Substitutions in a minibinder against an Acinetobacter DUF4168 protein

A proline set within a helix marks the binding site on the target, a DUF4168 domain-containing protein from Acinetobacter. Around it lies a largely helical surface of methionines, other nonpolar side chains and scattered charges. All structures and binding outcomes described here are computed predictions, and none comes from an experiment.

Target sequence: MRLIKFIFISLLCYCNVSFAEENLTIETNRDIFEKMPLISLQPMLNFCREKQPQLNVELDKAYLVAKLKLVNAAKNVKYNGISPLQQKEIDQPVDATFKHELQKMLEIMSISIKKIDAEKYCPSLIDRLNNFDQAEFQRTVEMQYSHYIERAM

Starting binder, 81 residues: DKEREELKEELKEELKGAPGPWSDPEVFKDLIEIATEFLMRVKKKKKEKLKKEGMSDEDADKAAQKFIDFLILALVAAKDL

Modelled complex:
């Protein structure tokens, strides 16, 4: 009874906070580029919020810094030489099977990361988020996307 | 399975030396297995769907592989977080 109420209250808190601030669902292939870094980060953020709650203010600030840089990088990625047909491809919807597999991967990942040393990891995460190099990330995505397009057909 | 092992080796090379959970050897091994399984399952289901829609086995395999190459790019781009 008390344990069930505690779990239920915790789940409601997580849902309300996450959904109110951002749309982290992947609906199109374009969303994979723009949202996957933020989606894959969520298990690590939740781990640190649970294990190192005294860092939550610093963590939330660092996350917002990195999120803005990722959003800006996604807007500035240059898809040089991309055809209108290739543009349509990246705007195609992902299927429900992909969404399901992604959710399963995130759940399994959340279990595997619990053995990480939070006292070492979480301050390091804050530092990496605050010092995220937007321009280097943008160039990396542009290079990798260029290679992906070249392999088409 | 050669395809699974090749994918796993590709992921190891791309994620080697990355910070955070990738720097712990036990966590690295687990995350590589998780990512490999995810990519193999996504490829299999994508290929099956494309074949049901009328693609040849060869063309469906190439298209499914192209999609998971796209996913690998997204995972690698996120590795420094």
């Amino acid at each position: 009874m008390r344990l069930i109420k505690f779990i239920f209250i915790s789940l409601l808190c997580y849902c309300n906070v996450s959904f109110a601030e951002e749309n982290l669902t992947i609906e199109t292939n374009r969303d994979i580029f723009e949202k996957m870094p933020l989606i894959s980060l969520q298990p690590m953020l939740n781990f640190c919020r649970e294990k190192q709650p005294q860092l939550n203010v610093e963590l939330d600030k660092a996350y917002l810094v990195a999120k803005l840089k990722l959003v800006n990088a996604a807007k500035n990625v240059k898809y040089n030489g991309i055809s209108p047909l290739q543009q349509k491809e990246i705007d195609q919807p992902v299927d429900a099977t992909f969404k399901h597999e992604l959710q399963k991967m995130l759940e399994i990942m959340s279990i595997s990361i619990k053995k990480i040393d939070a006292e070492k990891y979480c301050p390091s995460l804050i530092d990496r988020l605050n010092n995220f190099d937007q321009a280097e990330f943008q160039r990396t995505v542009e290079m990798q996307y260029s290679h992906y397009i070249e392999r088409a057909m | 399975d050669k395809e699974r092992e090749e994918l796993k080796e590709e992921l190891k090379e791309e994620l080697k030396g990355a910070p955070g959970p990738w720097s712990d050897p036990e966590v690295f091994k687990d995350l590589i297995e998780i990512a490999t399984e995810f990519l193999m399952r996504v490829k299999k289901k994508k290929k099956e769907k494309l074949k049901k829609e009328g693609m040849s086995d060869e063309d469906a395999d190439k298209a499914a592989q192209k999609f998971i190459d796209f996913l690998i790019l997204a995972l690698v781009a996120a590795k420094d977080l």

The proline, target P37, meets A78 in the binder's third helix and L81 at its tail. Binder F67, F70 and L71 lie against target I32, while the second helix runs along the target from D95 to I116. Each candidate is made from, and compared with, the best design so far, called the reference.

(1) Against the target, E6->K with F70->L makes for an essentially unchanged binder in the prediction. Binder position 6, in the first helix, has no lasting target contact in either form. L70 touches the same target residues as the phenylalanine, N29, I32, F33 and Y148, which suggests that an aromatic ring is dispensable there. The starting design remains the reference.

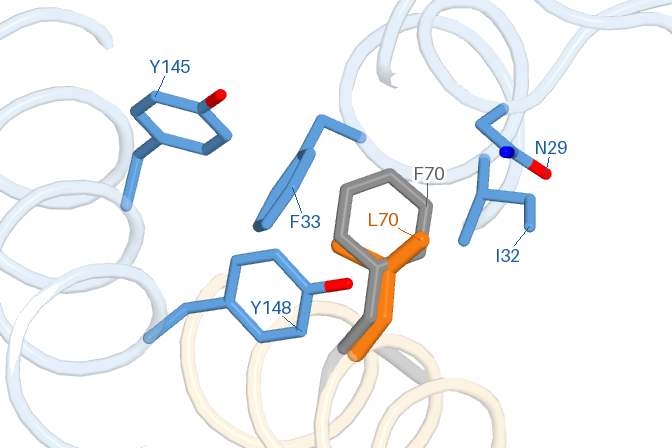
F70->L beside target I32, F33 and Y148, with the old side chain gray, the new one orange and target residues blue. The close-ups each come from a single predicted structure, whose polar contacts are dashed; the text counts only contacts that most of the models share.

(2) Computed against the reference, L31->I with K66->I is negative for binding. In the second helix, I31 rests on target M109, which the leucine only grazes. In the third, K66 pairs with target E89 and lies along Y148 and A152, whereas I66 touches only target R151. The salt bridge from binder R41 to target E101 also disappears. Lost charge pairing is a plausible cost, and neither substitution is kept.

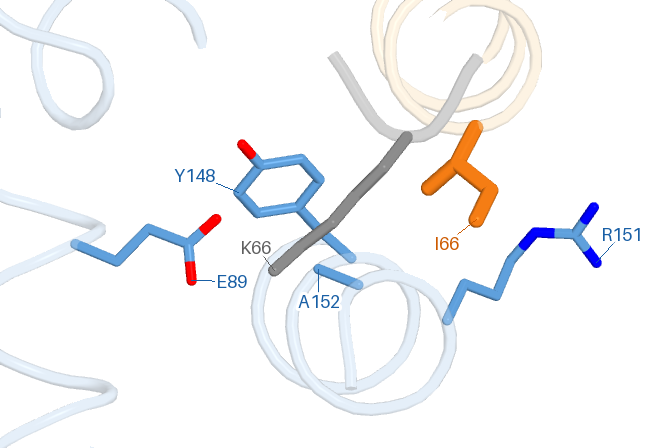
K66->I with target E89, Y148, R151 and A152.

(3) The pair I34->F and A78->L is predicted to underperform the reference by a wide margin. Binder position 34, in the second helix, stays on target I108, and L78 reaches target M36 as well as P37. The contacts do not explain so large a drop, although both side chains grow and may crowd the interface. The pair is discarded.

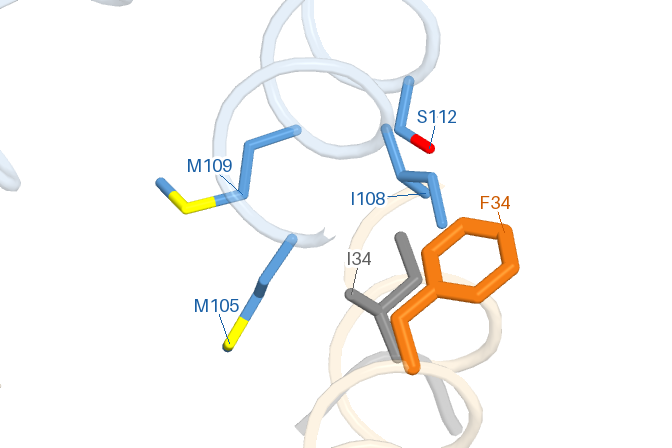
I34->F with target M105, I108, M109 and S112.

(4) K49->Y with A78->F makes for a worse predicted binder. The tyrosine, in the second helix, gives up the lysine's salt bridge to target D95 and finds no stable partner, though binder K46 takes over that pairing. F78 touches target M36 and P37, and binder D80 loses its backbone hydrogen bond to target R128. Bulk at position 78 is again a suspect, and the reference stands.

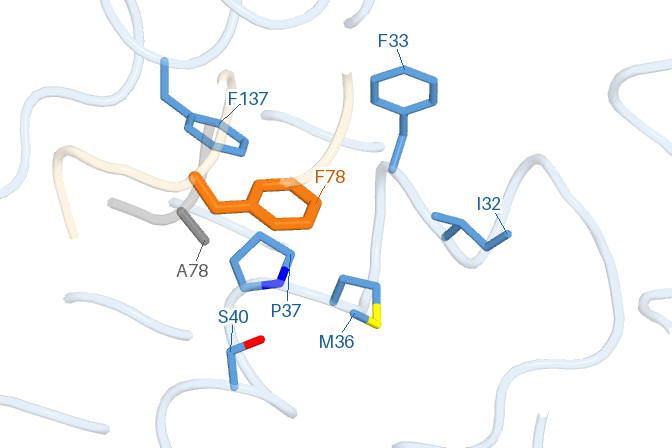
A78->F among target F33, M36, P37, S40 and F137.

(5) The computed effect of V27->F with K49->I on binding is negative. V27, in the second helix, contacts target K115 and I116, while the phenylalanine spreads over target M44, S112, I113 and I116. I49 exchanges the bridge to target D95 for contact with T97, and binder K46 again steps in. The hydrogen bond from binder D80 is lost here too. Broader nonpolar contact evidently does not ensure a gain, and the candidate is dropped.

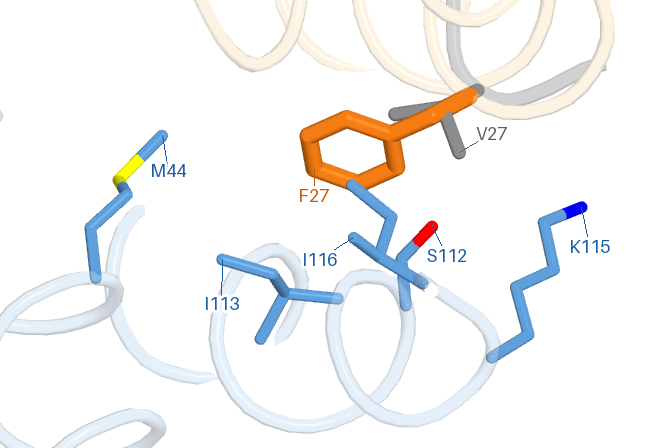
V27->F with target M44, S112, I113, K115 and I116.

(6) G20->R with F67->R falls far below the reference in predicted binding. R20 leans on target Y121, which the original loop glycine only brushes. F67, in the third helix, sits against target I32 and F98, and the arginine leaves both for a hydrogen bond to target N29. A charged group probably suits this nonpolar patch poorly, though replacing glycine may also strain the loop. Neither change is retained.

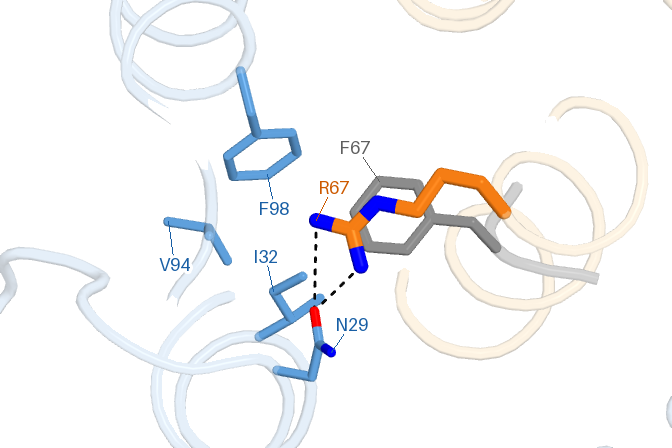
F67->R with target N29, I32, V94 and F98.

(7) Against the target, F70->L with A78->G makes for a better predicted binder. L70 again preserves the phenylalanine's contacts. G78 only skims target P37, where the alanine presses against it, and binder A74 gains contact with target I32. Because F70->L is part of the neutral candidate 1, glycine is the likelier source of the gain, perhaps by letting the helix settle closer. Both substitutions enter the new reference.

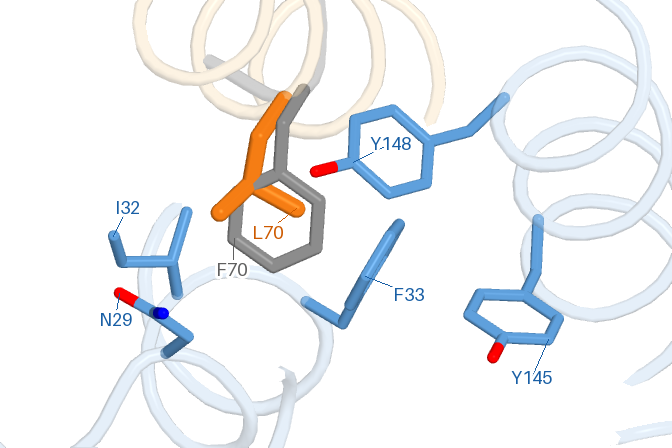
F70->L with target N29, I32, F33, Y145 and Y148.

(8) Computed against this reference, K66->L with A77->F is unfavorable for binding. L66 touches target R151 and A152 but cannot form the salt bridge to E89. In the third helix, F77 engages target P37 and F137, where the alanine makes only glancing contacts. As in candidate 2, the decline accompanies removal of binder K66, which suggests that its charge matters. The reference is unchanged.

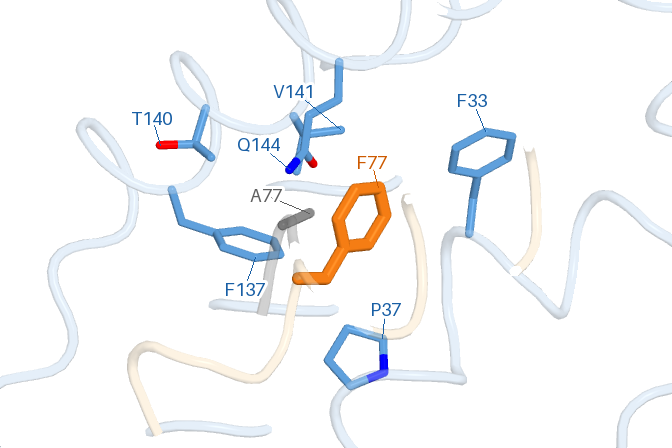
A77->F with target P37, F137, T140, V141 and Q144.

(9) The set F28->T and G78->A underperforms the reference in the prediction. Binder position 28, in the second helix, holds no persistent target contact either way, and A78 restores the contact with target P37. The result fits a preference for glycine at position 78, although losing F28 could affect the binder's own fold. Both are set aside.

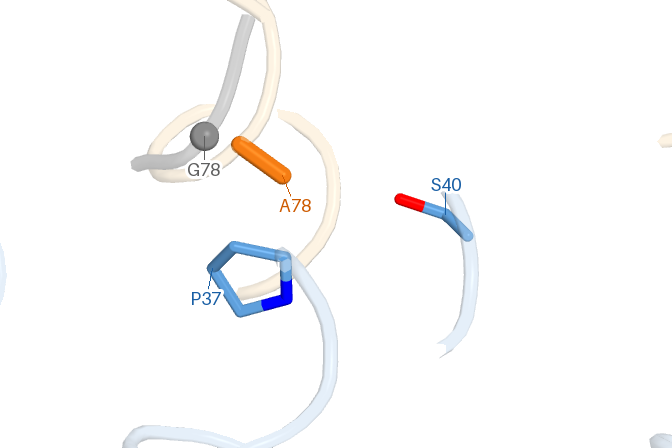
G78->A beside target P37 and S40.

(10) P21->F with K49->N is expected to make a weaker binder. F21 keeps the loop's contacts with target M44 and Y121 and adds M109, which binder I34 stops touching. N49 scarcely reaches target D95 and T97, and the salt bridge is gone. Either the missing charge or the loss of proline's rigidity could be responsible. Neither substitution is carried forward.

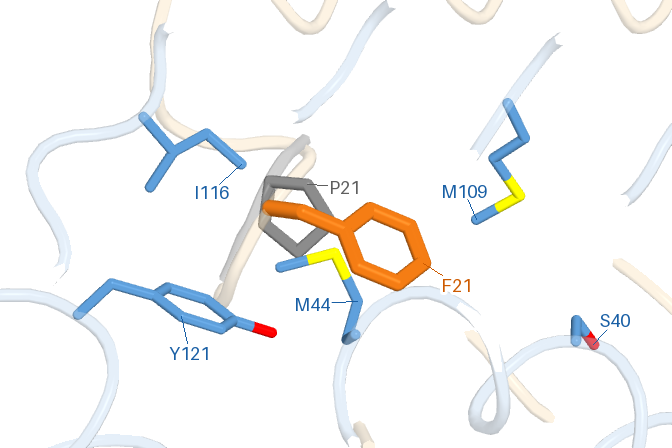
P21->F with target M44, M109, I116 and Y121.

(11) For V27->A with L73->I, the computed outcome is negative. A27 retains target I116 but loses K115, whose salt bridge to binder D30 also breaks. In the third helix, I73 retains target Q144 but loses Y148. Thinner contact on both helices probably accounts for the decline, and the reference is kept.

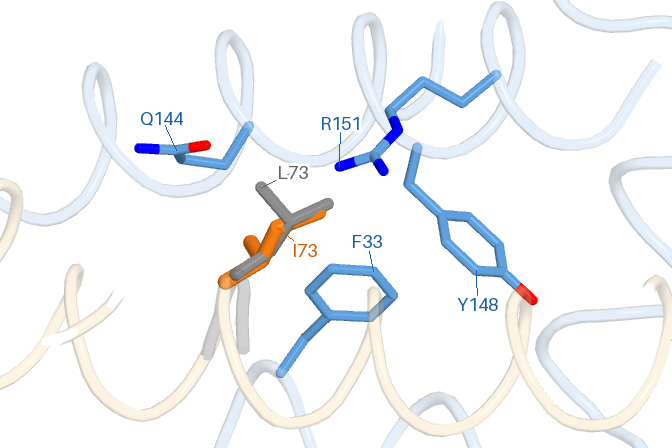
L73->I with target F33, Q144, Y148 and R151.

(12) L71->M with A74->E trails the reference by a large margin in predicted binding. Both third-helix positions lose target I32, leaving M71 on target F98 and E74 on target M36. The binder shifts, and its D69 no longer pairs with target R151. A carboxylate in nonpolar surroundings is a likely penalty, but its effect cannot be separated from the methionine's. The candidate is rejected.

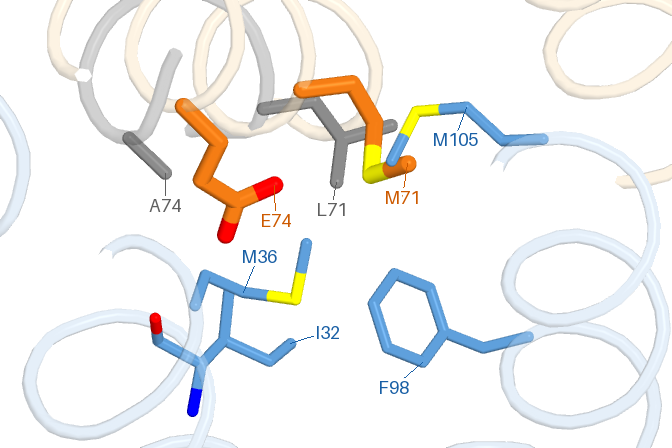
A74->E and L71->M with target I32, M36, F98 and M105, the old binder overlaid on the new pose.

(13) E14->R with R41->E makes for a stronger binder in the prediction. R14, in the first helix, comes near the like-charged target R151, whereas E14 has no regular partner. In the second helix, R41 pairs with target E101 but lies close to the positive K104, and E41 engages neither. The binder repositions, so that its F38 gains target K104 and I108 and leaves L102. The direct contacts do not readily explain the gain, which may come from the new placement or from relieved repulsion at target K104. This candidate becomes the reference.

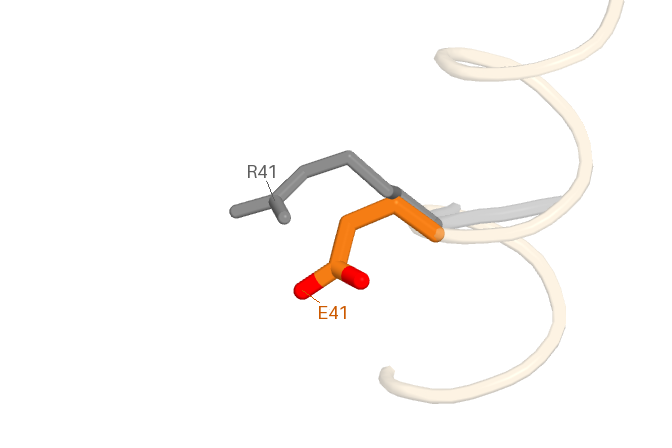
R41->E with the old binder overlaid on the new pose and no target residue near enough to draw.

(14) Computed against that reference, A77->F with L81->F is positive for binding. A77 touches only target M36, while F77 also covers P37, F137, T140, V141 and Q144. The terminal F81 keeps the leucine's contacts and adds target L41, F137 and a backbone hydrogen bond to Y121. Binder W22 also gains target M44 and a hydrogen bond to S112. The rings appear to fill the largely nonpolar surface around target P37 and F137. A77->F also occurs in the weaker candidate 8, so any benefit from it may depend on binder K66, F81 or the shifted pose. Both substitutions are adopted.

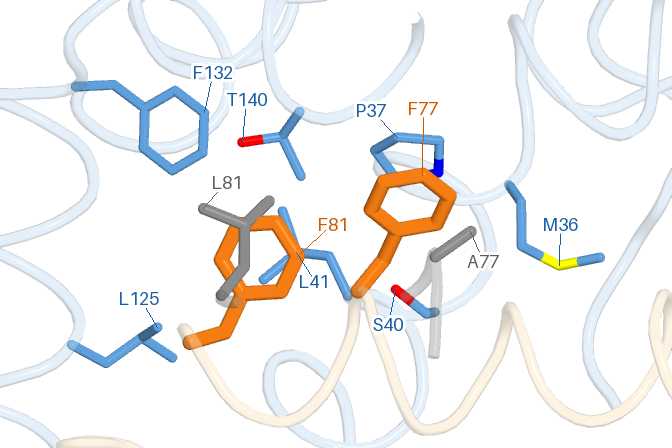
L81->F and A77->F with target M36, P37, L41, F132 and T140.

(15) The pair A35->I and L71->V is predicted to underperform the reference severely. Binder position 35, in the second helix, stays marginal, grazing target M105 instead of I108. L71 by now lies against target F98, E101 and L102, but valine reaches only F98. Binder W22 also loses its hold on target M44 and S112. The shorter side chain may leave a gap, and both new residues are beta-branched, which tends to suit helices less well. The reference holds.

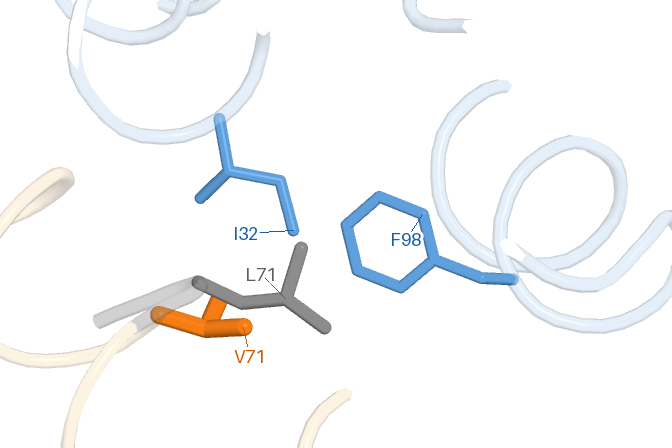
L71->V with target I32 and F98, the old binder overlaid on the new pose.

(16) E41->D with D69->W makes for a binder of about the same predicted strength. Binder position 41 remains out of contact. In the third helix, W69 stays on target Y148 and replaces the salt bridge to target R151 with packing against it. An indole lying on an arginine may compensate for the lost ion pair. Neither substitution is taken up.

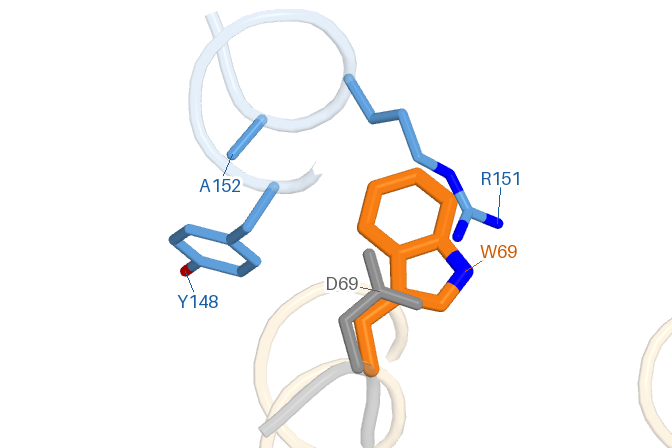
D69->W with target Y148, R151 and A152.

The best design is candidate 14, which carries E14->R, R41->E, F70->L, A77->F, A78->G and L81->F. Its predicted binding is far better than that of the starting design, and its interface is modelled with confidence.

Final binder: DKEREELKEELKERLKGAPGPWSDPEVFKDLIEIATEFLMEVKKKKKEKLKKEGMSDEDADKAAQKFIDLLILALVFGKDF

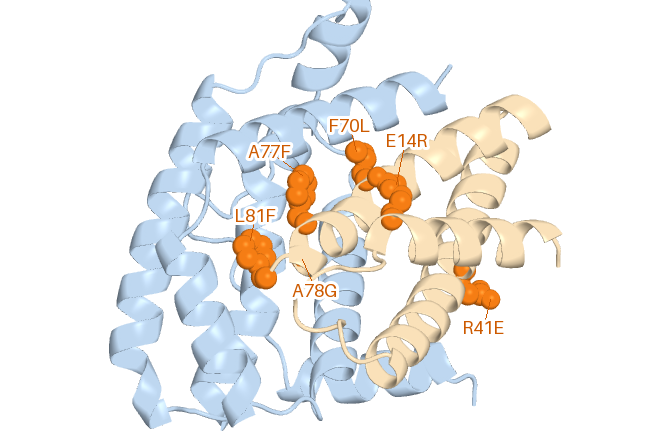
The final complex, with the target pale blue, the binder pale orange and side chains that differ from the start as orange spheres.

The predictions favor a binder whose third helix presents a nonpolar face with carefully placed bulk. Around target P37 and F137, they favor phenylalanines at binder positions 77 and 81, with glycine at 78, whose backbone hydrogen bonds to target S40. Binder F67 and L71 cover target F98, L73 lies on target F33, M36 and Q144, and leucine suffices at 70. Binder P21, W22, V27, I34 and F38 extend the interface over target M44 and the stretch from E101 to I116. Among the charged positions, lysine is favored at 66, opposite target E89, while 69 appears to accept aspartate or tryptophan.

The predictions disfavor charges at binder positions 67 and 74, larger residues at 78, and replacement of L71 or K66. Every candidate that replaces binder K49 also fares worse, although K46 supplies the bridge to target D95 in the final design. Because all substitutions come in pairs, these preferences for individual positions remain inferences.